# Shaping a minibinder against a Treponema HMA2 domain

The target is an HMA2 domain-containing protein from Treponema sp.: MIITSFIPGRVRLRAKIFTDAELYVRAESIFKNSFGNAIKNYEYNPLNGSILIEYDSTKIPLENLMLRQDFFKKLNYQAEHFSAKNRDVIVTMLDELEKLLKEL

The starting binder has 64 residues in three helices: MDEELEEFFEQAGKRFGATEEQYKKAVEIFEKLMKLSDGEGDKSENLLYFILILSRVIEEEKKQ

Predicted structure:
Amino acid sequence: MIITSFIPGRVRLRAKIFTDAELYVRAESIFKNSFGNAIKNYEYNPLNGSILIEYDSTKIPLENLMLRQDFFKKLNYQAEHFSAKNRDVIVTMLDELEKLLKEL
Amino acid sequence: MDEELEEFFEQAGKRFGATEEQYKKAVEIFEKLMKLSDGEGDKSENLLYFILILSRVIEEEKKQ
């Protein structure tokens, strides 16, 4: 994952995993269900895997997310090595992410 | 905090137009939360966490 630009309340991310439209849709659904009240807007470009996110920084549960860094580090490792070989692992980890975020 | 990560945080502070007080507060919050974490993020993850913390610090001061 690469952060390509940012200002307060707005960030642009790029990752190879987001060029896979099915994985993006799954990740978006999980994120929207967990943080929908914190997200003001987002735009997706499937050609380069870029996502623009506008957010309310006061509504993001930063403390809870940072307590679970081991999981996010493992997920990001798989995403950085994204290929057909590890796609099923990533699908499983997205299911785990959904459960983790529901426990927050 | 290692030197490379500190450079990223300083760049973020400059890009946000943060005051030195806002920057120091965001670093303090980041370090407190890292001590409570179950692991360590990589550089991109840590930068994202700091961006979100700094955004919160700046926004909360505007409301005062």
């Amino acid at each position: 994952m690469i952060i390509t630009s940012f200002i307060p309340g707005r960030v642009r991310l790029r990752a190879k995993i987001f060029t896979d439209a099915e994985l993006y849709v799954r990740a978006e659904s999980i994120f929207k269900n967990s943080f929908g009240n914190a997200i003001k807007n987002y735009e997706y470009n499937p050609l380069n895997g870029s996502i623009l996110i506008e957010y309310d920084s006061t509504k993001i549960p930063l403390e809870n997310l940072m307590l679970r860094q081991d999981f996010f580090k493992k997920l990001n490792y798989q995403a950085e090595h994204f290929s057909a070989k590890n796609r099923d692992v990533i699908v499983t980890m997205l299911d785990e992410l959904e459960k983790l975020l529901k426990e927050l | 905090m290692d030197e490379e990560l500190e450079e990223f945080f300083e760049q973020a502070g400059k890009r946000f137009g943060a005051t030195e007080e806002q920057y120091k507060k965001a670093v303090e919050i980041f370090e407190k939360l890292m001590k409570l974490s179950d692991g360590e993020g990589d550089k991109s993850e840590n930068l994202l966490y700091f961006i979100l913390i700094l955004s919160r610090v700046i926004e909360e001061e505007k409301k005062q």

The site takes in the target's N-terminal stretch from M1 to P8, the region around Y55, and a helical surface running from L62 to E80. Binder helix 1 lies by target F6, helix 2 by target M66, and helix 3 spans the site. All structures and binding effects here come from computation, not experiment. Each round makes swaps in the binder and compares the variant with the reference, the best design so far.

## Along helix 3 and its neighbours

What does F16L/E45L do? Binder F16 rests against target F6, I7 and P8, while E45 touches target N76 and hydrogen-bonds to the backbone of K73.

Result: the modelled interface improves, and this becomes the reference. L16 keeps the same partners, and L45 meets target M1, F72, K73 and N76. Leucine probably suits that partly nonpolar patch better than a carboxylate, though the swaps are not separated.

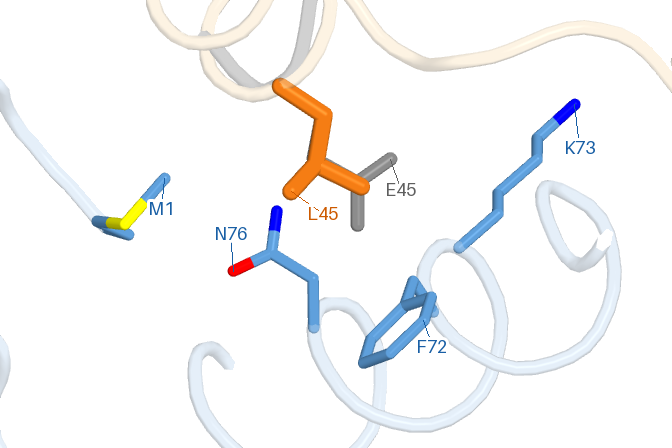
E45L beside target M1, F72, K73 and N76, with the old side chain gray, the new one orange and target residues blue. Dashes in these pictures mark polar contacts in a single prediction; the discussion ignores those that don't recur across predictions.

How about L45E/R56L? Binder L45 occupies the patch just described. R56 touches target S57 and L62, bonds to the I60 backbone and forms a salt bridge with E63.

Result: the variant ranks far lower and is dropped. It cannot be placed on the target with confidence. Since the starting design managed with E45, suspicion falls on losing the arginine.

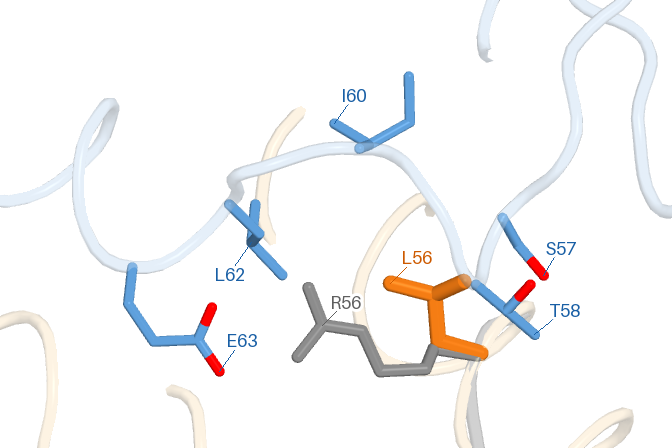
R56L, laid onto the earlier pose, near target S57, I60, L62 and E63.

What happens with Y49W alone? The tyrosine contacts target M66 and hydrogen-bonds to Q69.

Result: it scores above the reference and replaces it. W49 retains both interactions and also reaches target L65 and F72. The larger ring likely covers more nonpolar surface while still offering a hydrogen-bond donor.

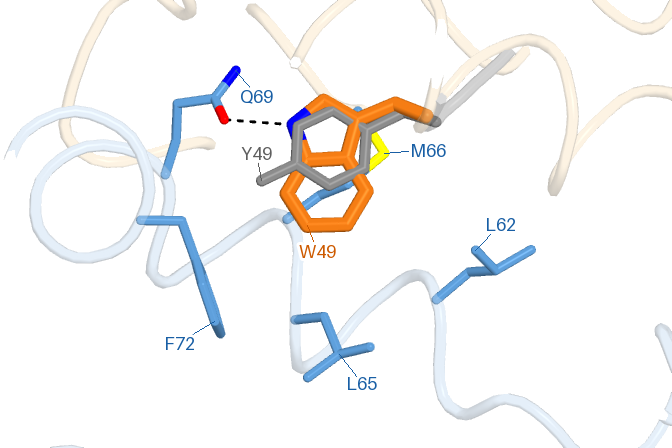
Y49W among target L65, M66, Q69 and F72.

Where does S55D/K63R lead? Binder S55 hydrogen-bonds to target Y55 and, through its backbone, to S57. K63 only grazes target T58.

Result: the pair outperforms the reference in silico and is carried forward. D55 keeps the bond to target Y55, adds one to the G9 backbone and lies against P8 and S57. R63 forms a salt bridge with target D56 and a hydrogen bond with T58. Either set of polar pairings could account for the gain.

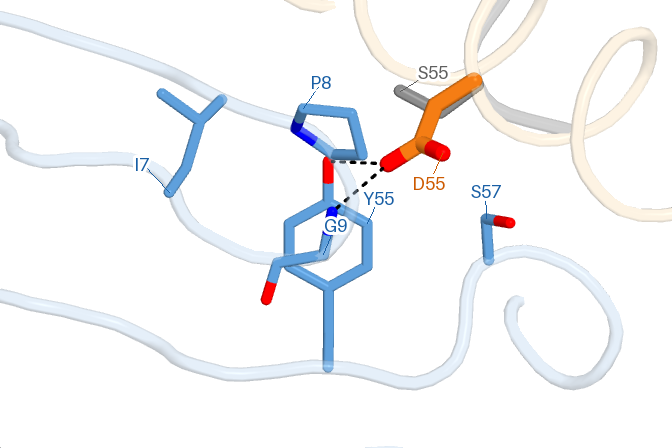
S55D with target P8, G9, Y55 and S57.

## Around the helical face and the N-terminal stretch

Does L36K matter? This helix 2 leucine makes only glancing contact with target L67.

Result: the ranking is essentially unchanged, and the reference stays. Lysine is just as peripheral, which probably explains the tolerance.

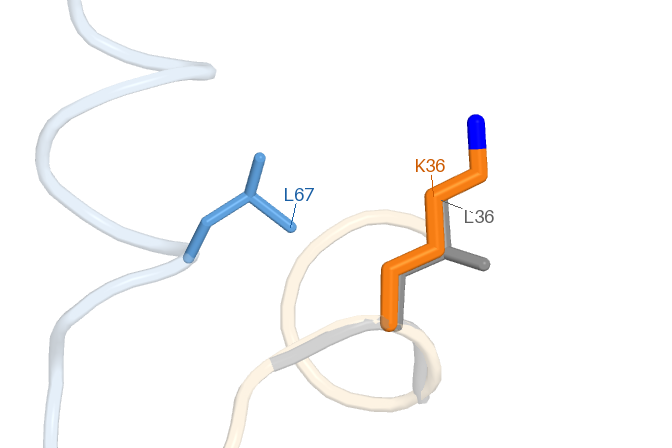
L36K near target L67.

What of A12I/S37A/S44N/I53F? Binder A12 touches target F6, S37 touches L67, and I53 touches M66. S44 hydrogen-bonds to target N76 and the M1 backbone.

Result: the design ranks higher, and all four swaps are kept. I12 and A37 offer more nonpolar character to the same partners. N44 holds the M1 bond and trades target N76 for I2, while F53 spreads across target L62, E63 and M66. Fuller packing is a plausible cause, but no single swap can claim it.

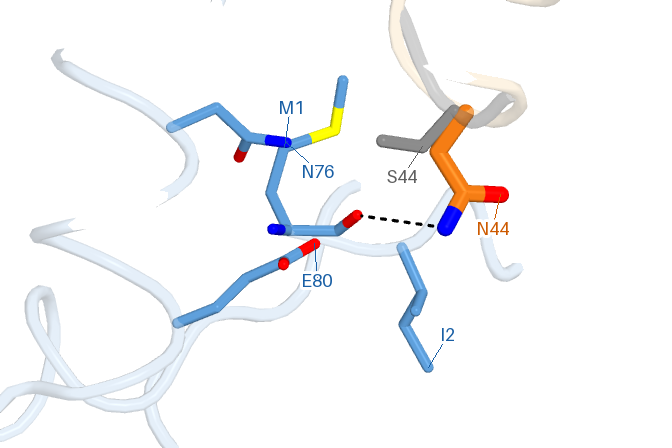
S44N with target M1, I2, N76 and E80.

How does F30W/D38Y fare? Binder F30 leans on target M66. D38, in the loop after helix 2, makes backbone-to-backbone contact with target L67, touches R68 and bonds to the backbone of Q69 and D70.

Result: the modelled interface deteriorates sharply, so the pair is discarded. W30 still reaches target M66, but Y38 finds no stable partner and A37 leaves target L67. The added bulk at either position may displace the loop.

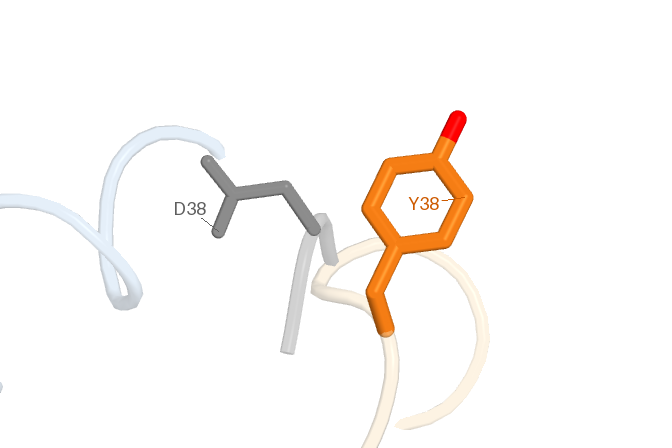
D38Y, with the old binder laid onto the new pose and no target residue near enough to draw.

## Charged positions and helix 1

What follows from R56P/R63E? Binder R56 lies along target S57, T58 and L62 and pairs with E63, while binder R63 pairs with target D56.

Result: it scores far below the reference and is rejected, with no reliable binding pose. Both salt-bridging arginines are gone. Proline may also distort helix 3, and glutamate would be expected to repel target D56.

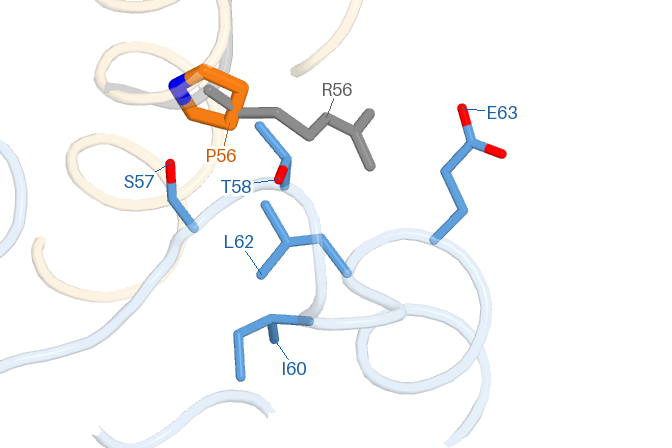
R56P near target S57, T58, L62 and E63.

And I12M/D42E? Binder I12 sits against target F6. D42 hydrogen-bonds to target N76, close to the like-charged E80.

Result: the pair underperforms badly in silico and is not kept. M12 still meets target F6, while E42 gives up the N76 bond and touches K73. Binder W49 and R56 also lose some contact. Aspartate's shorter reach may matter, but these shifts do not fully explain so large a drop.

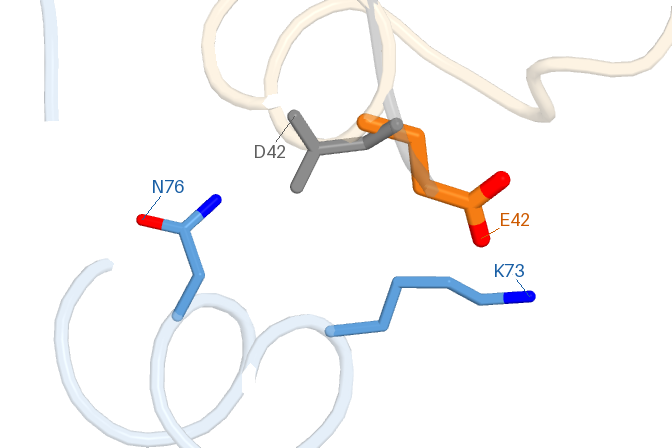
D42E with target K73 and N76.

What comes of R15Y/L16F/F30V/F53V? Binder R15 touches target F6, and L16 covers F6 to P8. F30 and F53 both contact target M66, with F53 also reaching L62 and E63.

Result: the variant ranks lower, leaving the reference in place. Y15 gains a bond to the target F6 backbone, and F16 keeps the leucine's partners. However, V30 loses steady contact and V53 retains only target M66. Thinner packing around that methionine probably outweighs any gain on helix 1.

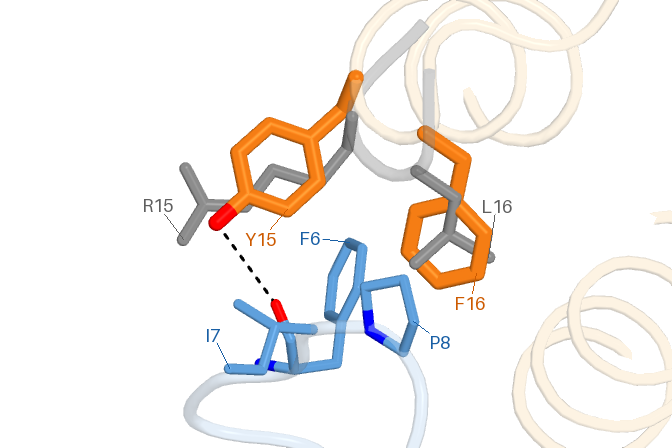
L16F and R15Y against target F6, I7 and P8.

## Across target T58 to F72

Does M34Y/E59T shift anything? Binder M34 contacts target M66, and E59 contacts target T58.

Result: it scores level with the reference and is not adopted. Both new residues keep their partners, suggesting some freedom of chemistry at these positions.

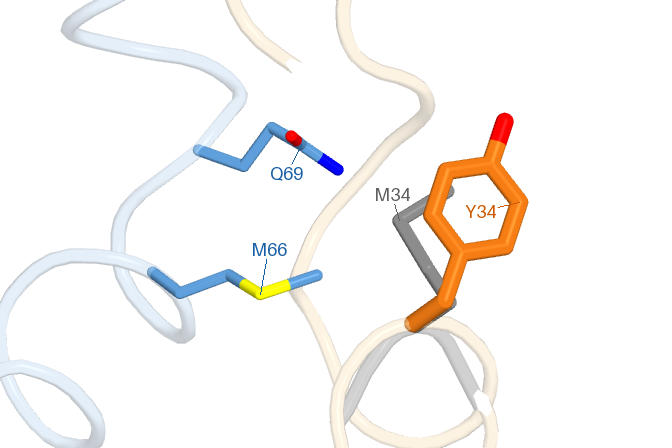
M34Y beside target M66 and Q69.

What is the effect of E40Q/L52Q? Binder E40 just brushes target Q69 and K73, while L52 nestles against target Y55 and L62.

Result: the design ranks much lower and is set aside. Q40's backbone bonds to target Q69 and Q52 bonds to target Y55, but binder D38 loses several loop contacts. Putting an amide into the nonpolar space by target F6 and L62 may cost more than its hydrogen bond repays.

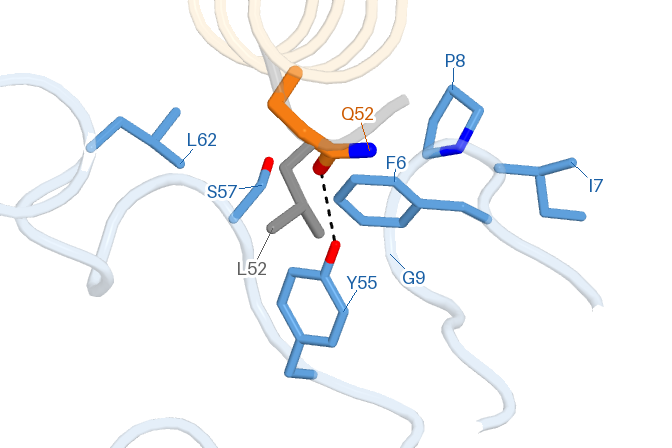
L52Q among target F6, Y55 and L62.

Where does W49H/R56L land? Binder W49 spans target L65, M66, Q69 and F72, and R56 supplies the salt bridge to target E63.

Result: it falls far below the reference, which stands. No trustworthy pose emerges. Histidine offers less nonpolar surface than tryptophan, but R56L also figured in an earlier collapse, so the blame cannot be divided.

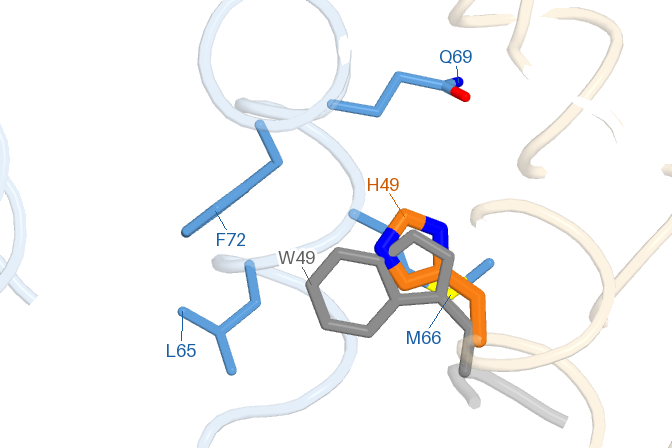
W49H near target L65, M66, Q69 and F72.

What about M34R/D38G? Binder M34 touches target M66, and D38 ties the loop to target residues 67 to 70.

Result: it ranks about even, and the reference is retained. R34 and G38 make only faint contact, while binder A37 picks up target Q69. The aspartate's bonds therefore look dispensable here, which suggests that F30W/D38Y suffered from more than their loss.

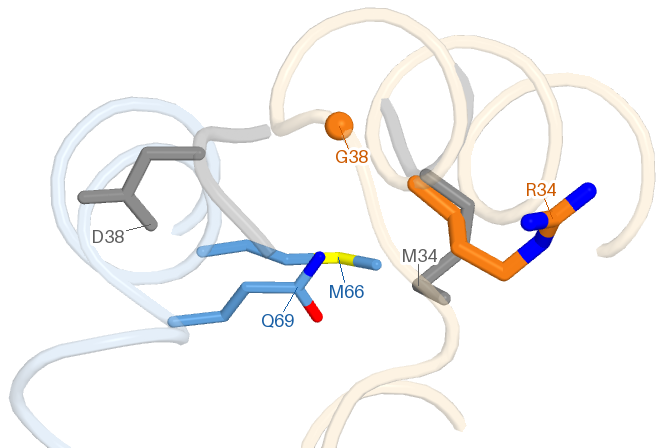
D38G and M34R near target M66 and Q69, with the old binder laid onto the new pose.

How does L33V/M34R compare? Binder L33 lies against target E63, M66 and L67, beside M34 on target M66.

Result: the modelled interface improves, making this the new reference. V33 and R34 have the same partners as their predecessors, so the contacts leave the gain unexplained.

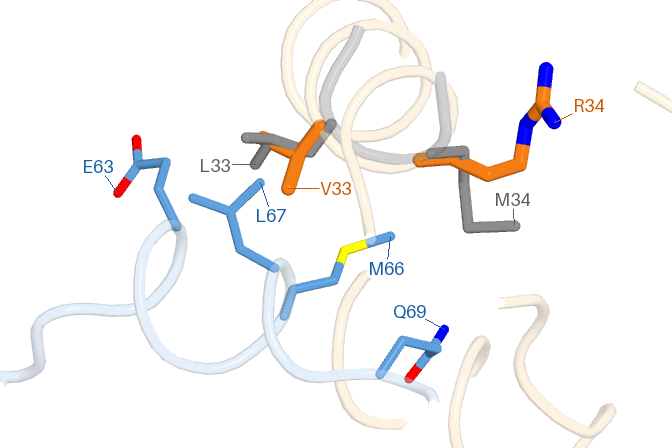
L33V and M34R with target E63, M66, L67 and Q69.

## From target F6 to the F72 patch

Does I51V register? The isoleucine touches target I3 and F6.

Result: the ranking holds steady, and I51 stays. Valine keeps target F6 and loses I3, so that extra reach seems to add little.

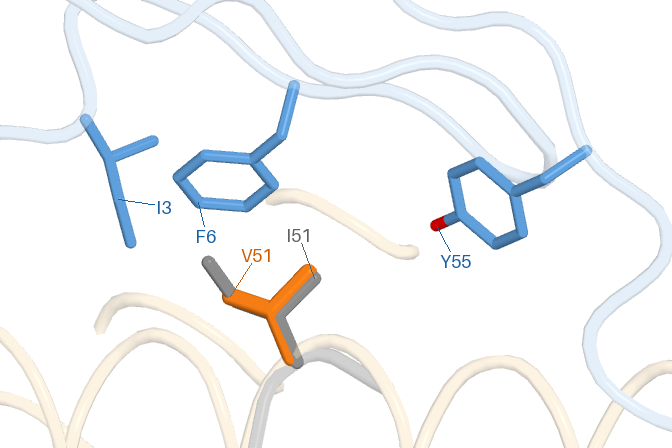
I51V with target I3, F6 and Y55.

What does R15Y/R56L bring? Binder R15 rests on target F6, while R56 combines packing on target S57, T58 and L62 with its bridge to E63.

Result: the pair underperforms heavily in silico and is dropped. Y15 again bonds to the target F6 backbone. L56 preserves the packing but cannot form the salt bridge. Every variant lacking R56 ranks far lower, pointing to its charge, although it is never changed alone.

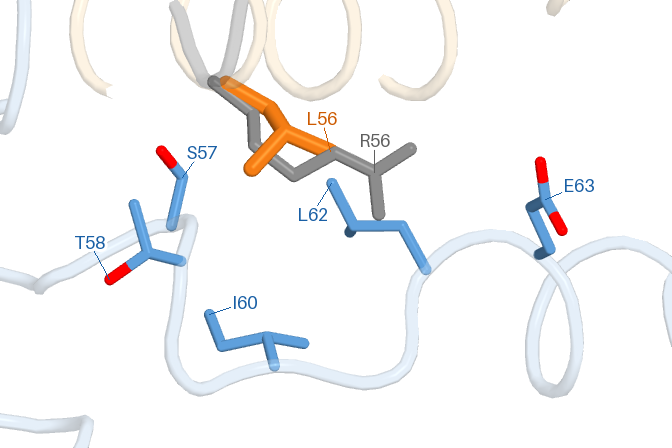
R56L with target S57, T58, L62 and E63.

And L45M? The leucine now contacts target F72 and K73.

Result: it scores on a par with the reference, so L45 remains. Methionine keeps target F72 and exchanges K73 for N76, suggesting that either nonpolar side chain serves.

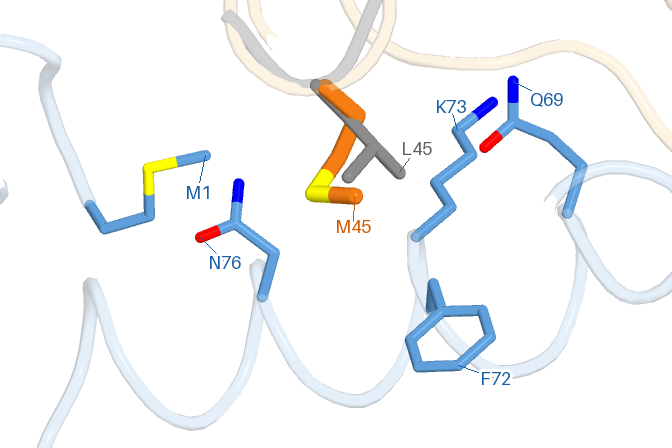
L45M near target F72, K73 and N76.

## What this target wants

The best design carries A12I/F16L/L33V/M34R/S37A/S44N/E45L/Y49W/I53F/S55D/K63R. It ranks far above the start, with a confidently predicted interface.

Its sequence is: MDEELEEFFEQIGKRLGATEEQYKKAVEIFEKVRKLADGEGDKNLNLLWFILFLDRVIEEEKRQ

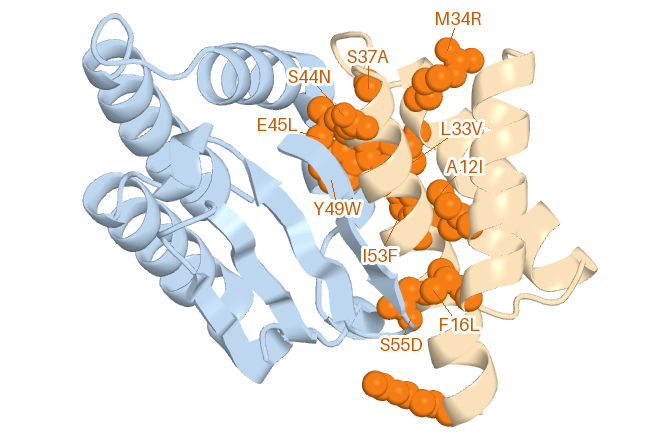
The final complex, with the target pale blue, the binder pale orange and side chains that differ from the start as orange spheres.

The predictions favor a nonpolar core along binder helix 3. The firmest evidence is for tryptophan at 49, covering target L65, M66 and F72. Around it they favor leucine or methionine at 45, leucine at 52, and phenylalanines at 30 and 53 against target M66. Binder I12, L16 and isoleucine or valine at 51 cover target F6.

They also favor well-placed polar partners: binder R56 for target E63, binder R63 for target D56, binder D55 for target Y55 and the G9 backbone, and probably binder D42 for target N76. Binder positions 34, 36 and 59 appear more permissive.

The changes to avoid, all inferred from combined swaps, are removing R56, making 63 acidic or 52 polar, shrinking the aromatics at 30, 49 and 53, and adding bulk at 30 and 38 together.